Interviewer: How does a nanobody grip a site where charged loops and exposed backbone lie beside nonpolar side chains? The target is a bacterial protein containing a 2-oxoacid dehydrogenase acyltransferase catalytic domain.

Its sequence is: MAESMQQAPHFYVTHEYAVGALVDRRKEINTLLAEEDKLSVNDFVVRAVALSLLEFPNLNASLDLKNSTIIYHGEINVGIAVAVENGLLTVVTRNTDQKSIHQISAELKSMVKRAREGKVRPEDIEGSTFTISNLGMYDVDQFTAIINPPEAAILAVGSAVQVPVVINGEIRIGTQMKATISVDHRISDGAEGARYLQALAKYIEEPLRLLF

The starting nanobody is: QVQLQESGGGLVQAGGSLRLSCAASGRIDNINPMGWYRQAPGKEREFVATILSSGRTSYADSVKGRFTISRDNAKNTVYLQMNSLKPEDTAVYYCAALKVSPLGGGPGGSGEMYWGQGTQVTVSS

Structure prediction before any mutation:
Amino acid sequence: MAESMQQAPHFYVTHEYAVGALVDRRKEINTLLAEEDKLSVNDFVVRAVALSLLEFPNLNASLDLKNSTIIYHGEINVGIAVAVENGLLTVVTRNTDQKSIHQISAELKSMVKRAREGKVRPEDIEGSTFTISNLGMYDVDQFTAIINPPEAAILAVGSAVQVPVVINGEIRIGTQMKATISVDHRISDGAEGARYLQALAKYIEEPLRLLF
Amino acid sequence: QVQLQESGGGLVQAGGSLRLSCAASGRIDNINPMGWYRQAPGKEREFVATILSSGRTSYADSVKGRFTISRDNAKNTVYLQMNSLKPEDTAVYYCAALKVSPLGGGPGGSGEMYWGQGTQVTVSS
Repeated sequence: MAESMQQAPHFYVTHEYAVGALVDRRKEINTLLAEEDKLSVNDFVVRAVALSLLEFPNLNASLDLKNSTIIYHGEINVGIAVAVENGLLTVVTRNTDQKSIHQISAELKSMVKRAREGKVRPEDIEGSTFTISNLGMYDVDQFTAIINPPEAAILAVGSAVQVPVVINGEIRIGTQMKATISVDHRISDGAEGARYLQALAKYIEEPLRLLF
Repeated sequence: QVQLQESGGGLVQAGGSLRLSCAASGRIDNINPMGWYRQAPGKEREFVATILSSGRTSYADSVKGRFTISRDNAKNTVYLQMNSLKPEDTAVYYCAALKVSPLGGGPGGSGEMYWGQGTQVTVSS
């Protein structure tokens, strides 16, 4: 972590998402599922992130400092930072853009359970190409995350909260969620980060797109 | 960055006992858990036992009741007491340590798994 901050400037860009449709769709789907199969908001976010990365190879890239090159991965493997006893550990879903939300959810549940029981497999923690850190369960509005070297970027996801919003000149209750991307300037820039967050909005704010 | 030194393997008859040791050295901050995995010929490496820094233990079903994992925090050493050994316990036993990121250090939580060189355990019938 200190090495990442000392060796490269990071740029941070925050976007606010209207997640009411996502939360409602999750609730509807979960009425059909057994308790052990219920989906989280994070499961939707993970798939949305993976699909959005298809058009943003710089953000799914890694920096090879030894050879002064950029590695463009043929896979999108989304890492998810989780709290474990006395630390943080990133568990990795592989080929995340090719998996359903249900499959992503089942894999994450298994990997998190193994991590918390001390039964981590090497494949659970290796090969991440892009990382999500979600602190929404702690009522965090927004935060900036430190890039996990050698990855190019990391997404920090805050809480989904009900707040007043203005729609067509009228105040309504909206469910909003902020996410902040940290970008390694040696690989990409703040404008590309901002464009990525715009692309992510299409999936987050219209969650039926995640089914295709 | 983390070095694991195993000892205690060997040849034993079925029903016998062995005690494996693994000492961790080097940059050992934030190691949690430590444990043992094993690999029999032609099989994938499988989980045997782990112990968390809190003292909480987990065991594979195949060894529960026969194996006991313990640790000495002052020496950064874990032990695997293996009792009532069976021929199917024959394998190379690897010490493993997982280095996690500090909670206060942000999300650079790429865990890193460190392995010992392995110690052979052979149980003859």

Designer: Its CDR2 hydrogen-bonds around the target's Glu85 and Arg116 to Gly118, while CDR3 lies along the target's Gly87 to Thr90 strand. Numbering is sequential along each chain. All structures and binding effects here are computed, not measured. Each variant is compared with the reference, the best design so far.

Interviewer: In CDR3, Val100 rests against the target's Val84 and Gly87. What does Val100 to Tyr do?

Designer: Predicted affinity decreases sharply. Tyrosine hydrogen-bonds to the target's Asn86 backbone and keeps Gly87, but leaves Val84. The ring may be too large for valine's place.

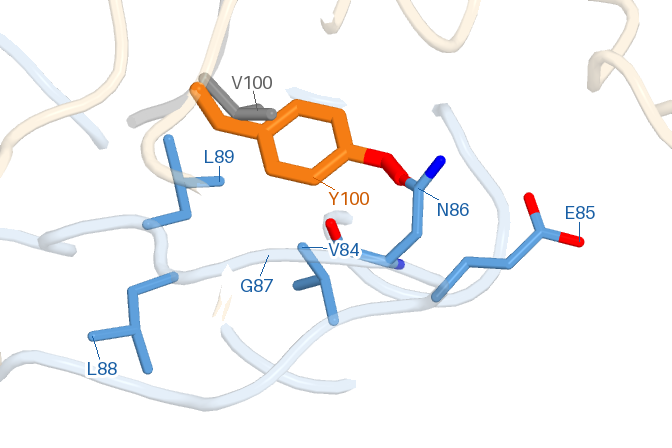
Val100 to Tyr, with the old side chain gray, the new one orange and target residues Val84 to Leu89 blue. Here and below, any dashes link polar atoms that lie close in one sampled model; a bond that most other predictions lack is treated as absent in the text.

Interviewer: Arg56 hydrogen-bonds to the target's Arg116 backbone, and Met113 contacts its Val120 and Pro122. What about Arg56 to His with Met113 to Val?

Designer: Predicted binding is much weaker, and the complex cannot be modelled reliably. Both shorter side chains may fall short of their partners, but their effects cannot be separated.

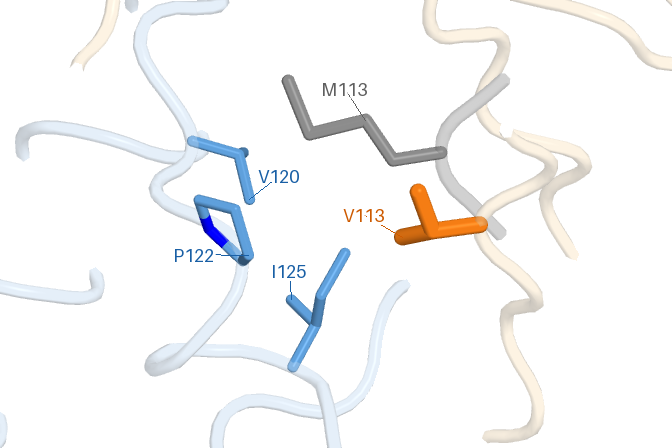
Met113 to Val, with target Val120, Pro122 and Ile125.

Interviewer: Asn32 in CDR1 hydrogen-bonds to target Glu85, and Thr50 in CDR2 to the backbone of target Gly118. And Asn32 to Arg with Thr50 to Phe?

Designer: The pair is expected to hurt badly, leaving no dependable pose. Phenylalanine lacks threonine's hydroxyl, and either larger residue might crowd the interface.

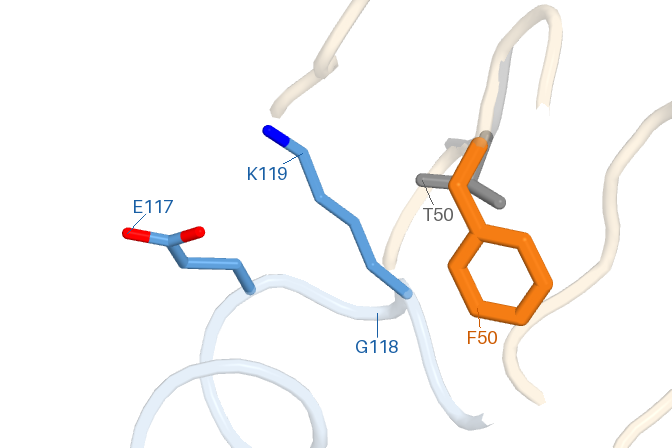
Thr50 to Phe, laid onto the earlier design's pose beside target Glu117, Gly118 and Lys119.

Interviewer: In CDR3, Gly105 grazes target Met1 and Ile146, and Gly111 grazes target Leu89, Thr90 and Ile125. How do Gly105 to Trp and Gly111 to Val fare together?

Designer: They are predicted to impair binding severely, and the binder's placement becomes uncertain. The loop may need glycine's small size or flexibility at one or both positions.

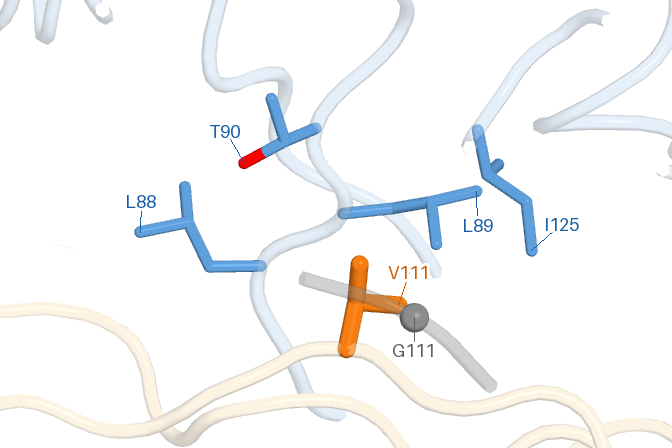
Gly111 to Val, with target Leu88, Leu89, Thr90 and Ile125.

Interviewer: What about Gly111 to Tyr alone, starting from those same light contacts?

Designer: Predicted affinity decreases steeply, again without a trustworthy pose. Glycine's sparse contacts probably do not mean there is room for a large side chain.

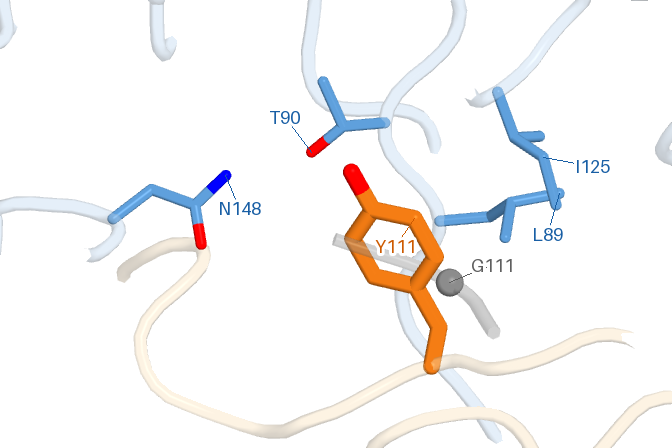
Gly111 to Tyr, with target Leu89, Thr90, Ile125 and Asn148.

Interviewer: Its neighbour Ser110 brushes target Thr90 and Asn148. What follows from Ser110 to Gly?

Designer: Predicted binding is essentially unchanged, so the reference stays. Glycine skims those residues plus target Leu88 and Leu89, while binder Ser53 loses a hydrogen bond to target Glu85. The Ser110 hydroxyl seems to contribute little.

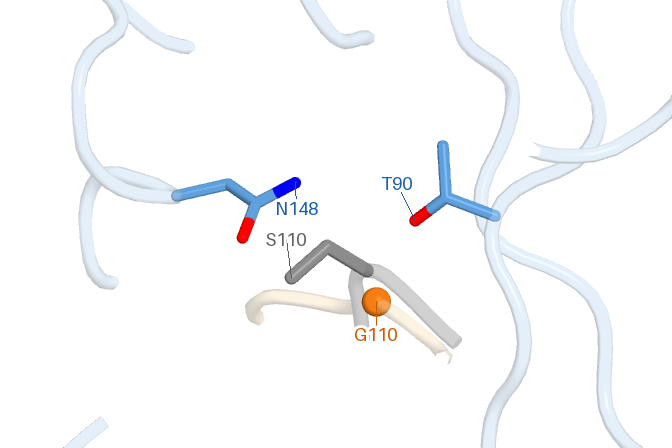
Ser110 to Gly, with target Thr90 and Asn148.

Interviewer: Leu52 in CDR2 lies against target Glu85, and Val100 against target Val84 and Gly87. What of Leu52 to Asn with Val100 to His?

Designer: Predicted binding is far weaker, with no reliable arrangement to inspect. Making both nonpolar residues polar may cost packing, though either could be responsible.

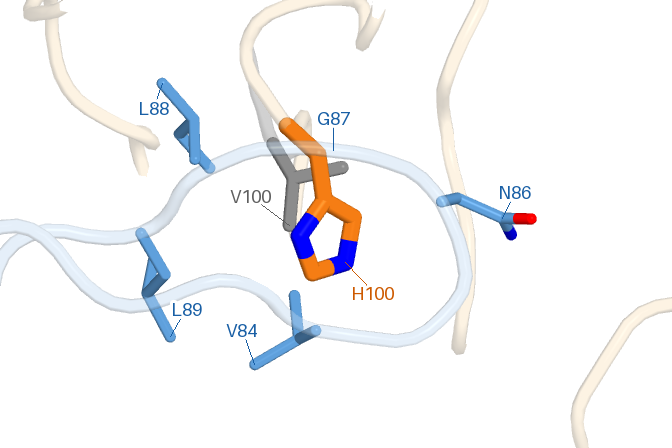
Val100 to His, with target Val84, Asn86, Gly87 and Leu89.

Interviewer: And Leu52 to Phe, at that same contact with target Glu85?

Designer: Predicted affinity increases, and this becomes the reference. The ring spans target Glu85, Glu117 and Gly118, and binder Arg56 gains a salt bridge to Glu85. These gains seem to outweigh the binder's losses: Asn32 and Ser53 each give up a hydrogen bond to Glu85, and Pro33 leaves Gly118.

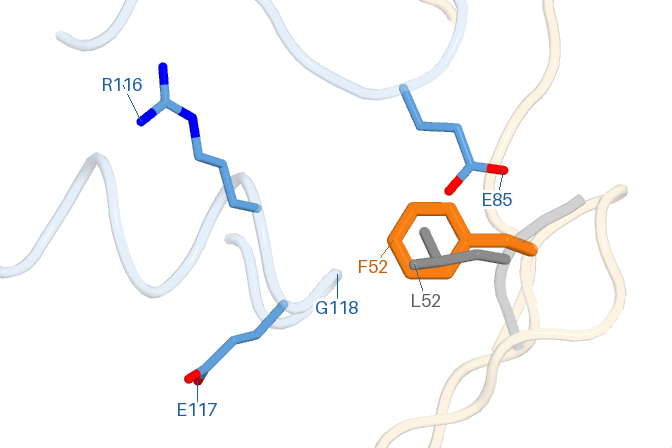
Leu52 to Phe, with target Glu85, Arg116, Glu117 and Gly118.

Interviewer: Ser58 in CDR2 hydrogen-bonds to the target's Glu117 backbone and touches its Lys119. Met113 now contacts target Val120, Pro122 and Ile125. What happens with Ser58 to Tyr and Met113 to Val?

Designer: They are expected to hurt greatly. Tyrosine lies against Glu117 and Lys119 without the hydrogen bond, and valine only grazes Ile125. Both variants containing Val113 fare poorly, which suggests methionine's reach matters, but neither isolates that substitution.

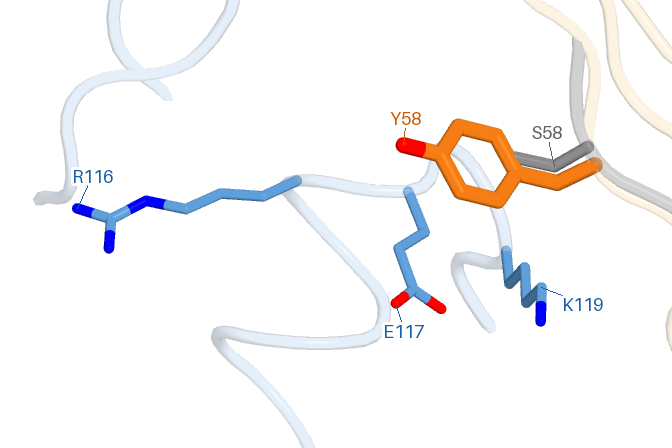
Ser58 to Tyr, with target Arg116, Glu117 and Lys119.

Interviewer: Ser58 has those same contacts, and Ser101 in CDR3 pairs backbone to backbone with target Leu88. How about Ser58 to Asn with Ser101 to Gly?

Designer: Predicted binding is stronger, and both join Phe52 in the reference. Asn58 keeps the Glu117 bond and Lys119 contact, and Gly101 keeps the Leu88 pairing. The contacts do not explain the gain or show which substitution supplies it.

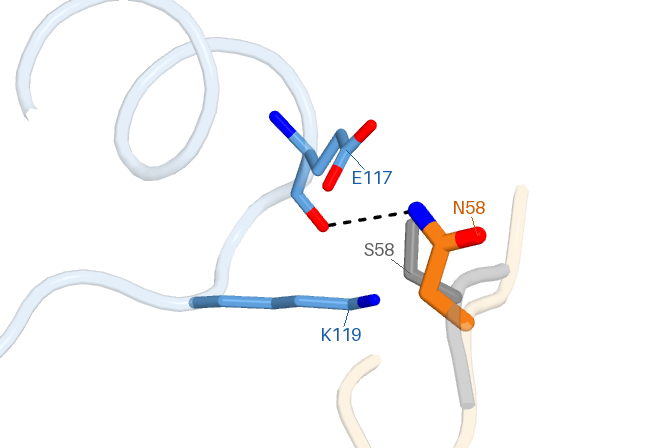
Ser58 to Asn, with target Glu117 and Lys119.

Interviewer: Phe52 covers target Glu85, Glu117 and Gly118, while Pro102 in CDR3 lightly meets target Met1 and Leu88. What do Phe52 to Gln and Pro102 to Ile do?

Designer: Predicted affinity decreases greatly. Glutamine retains only Glu85, and isoleucine just brushes Leu88. Binder Leu103 leaves target Gly87, although Gly104 and Gly106 gain backbone bonds to target Ile146 and Asn58 settles against target Glu117. Losing the aromatic surface, proline's constraint or both may outweigh those additions.

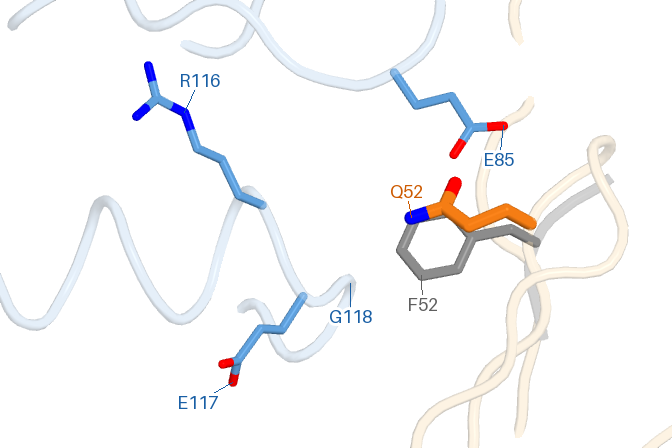
Phe52 to Gln, with target Glu85, Arg116, Glu117 and Gly118.

Interviewer: In this reference, Ser110 shares a backbone hydrogen bond with target Thr90. What about Ser110 to His?

Designer: It is predicted to improve binding and is carried forward. Histidine keeps that bond, nestles against target Thr90, Asn148 and Glu151, and hydrogen-bonds to Glu151. Binder Leu98 and Val100 also gain contact with target Val120 and Leu89, respectively. The imidazole probably helps by offering both a packing surface and a donor for the carboxylate.

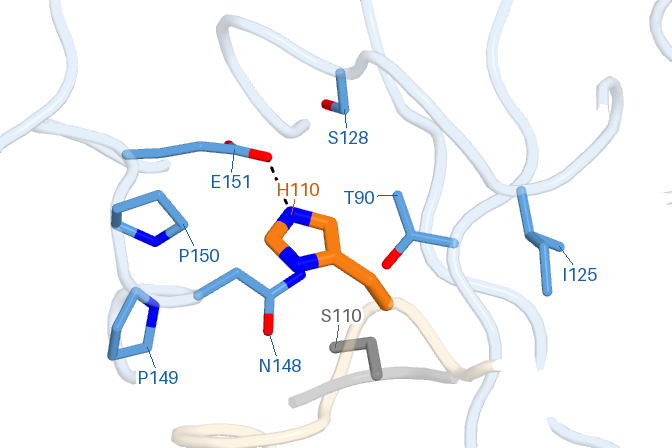
Ser110 to His, with target residues including Thr90, Asn148 and Glu151.

Interviewer: Val100 now touches target Val84, Gly87 and Leu89. How does Val100 to Ile compare?

Designer: Predicted affinity is about the same, and valine stays. Isoleucine keeps Val84 and Gly87 but not Leu89. Its similar branched, nonpolar shape probably makes it an adequate substitute.

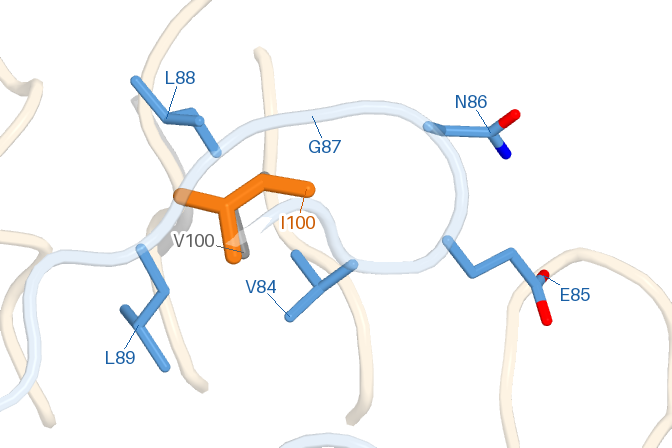
Val100 to Ile, with target Val84 to Leu89.

Interviewer: And Val100 to Met, from the same starting contacts?

Designer: Predicted binding is weaker. Methionine touches the same residues as isoleucine, so losing Leu89 cannot alone explain it. The position may prefer a compact side chain branched near the backbone to a long, flexible one.

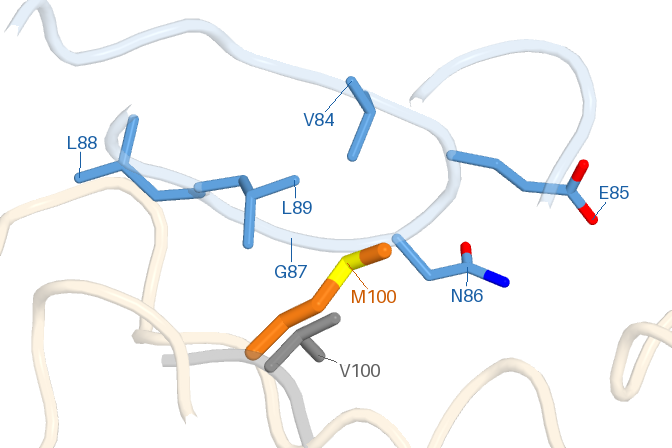
Val100 to Met, with target Val84 to Leu89.

Interviewer: Gly101 pairs with the backbone of target Leu88. What does Gly101 to Phe do?

Designer: It is expected to hurt, so glycine stays. The pairing survives and binder Leu103 gains contact with Leu88. However, Val100 leaves target Leu89, Pro107 leaves target Pro149, and His110 loses its backbone bond to target Thr90. Bulk here seems to shift the rest of CDR3.

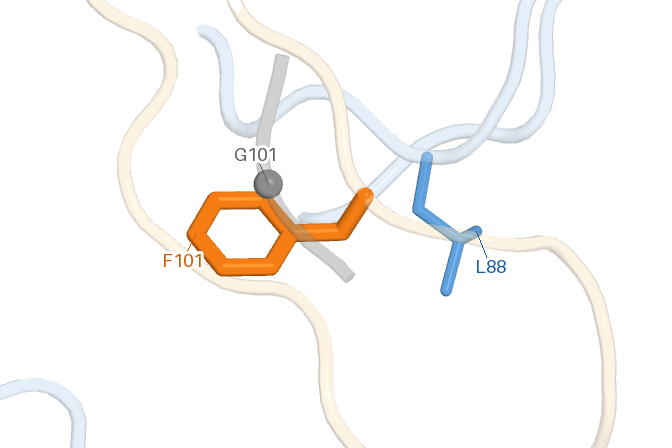
Gly101 to Phe, with target Leu88.

Interviewer: Which design is best overall?

Designer: The one combining Leu52 to Phe, Ser58 to Asn, Ser101 to Gly and Ser110 to His. Its predicted binding is much stronger than the starting nanobody's, and its interface is modelled with confidence.

Its sequence is: QVQLQESGGGLVQAGGSLRLSCAASGRIDNINPMGWYRQAPGKEREFVATIFSSGRTNYADSVKGRFTISRDNAKNTVYLQMNSLKPEDTAVYYCAALKVGPLGGGPGGHGEMYWGQGTQVTVSS

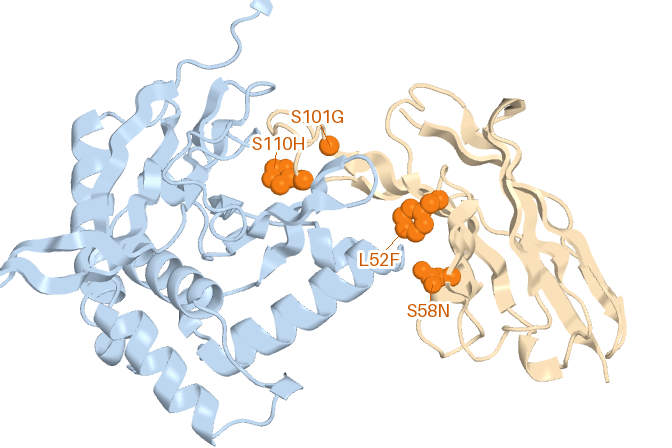
The final complex, with the target pale blue, the binder pale orange and side chains that differ from the start as orange spheres.

Interviewer: What does this target want from a binder?

Designer: In CDR2, the predictions favor an aromatic ring at 52 across target Glu85, Glu117 and Gly118. Around it, binder Thr50, Ser54, Arg56 and Asn58 supply polar partners for Glu85 and the target's exposed backbone.

In CDR3, they favor valine or isoleucine at 100, a small residue at 101 pairing with target Leu88, and histidine at 110 reaching target Glu151. The best design also keeps nonpolar Leu98, Met113 and framework Trp115 over the target's Leu89, Val120 and Pro122 patch.

They disfavor tyrosine or methionine at binder position 100 and bulky rings at 101 or 111. Shortening Met113 or making position 52 polar also looks unfavorable, though that evidence comes only from paired substitutions. An added hydrogen bond is not in itself expected to help when existing packing is lost with it.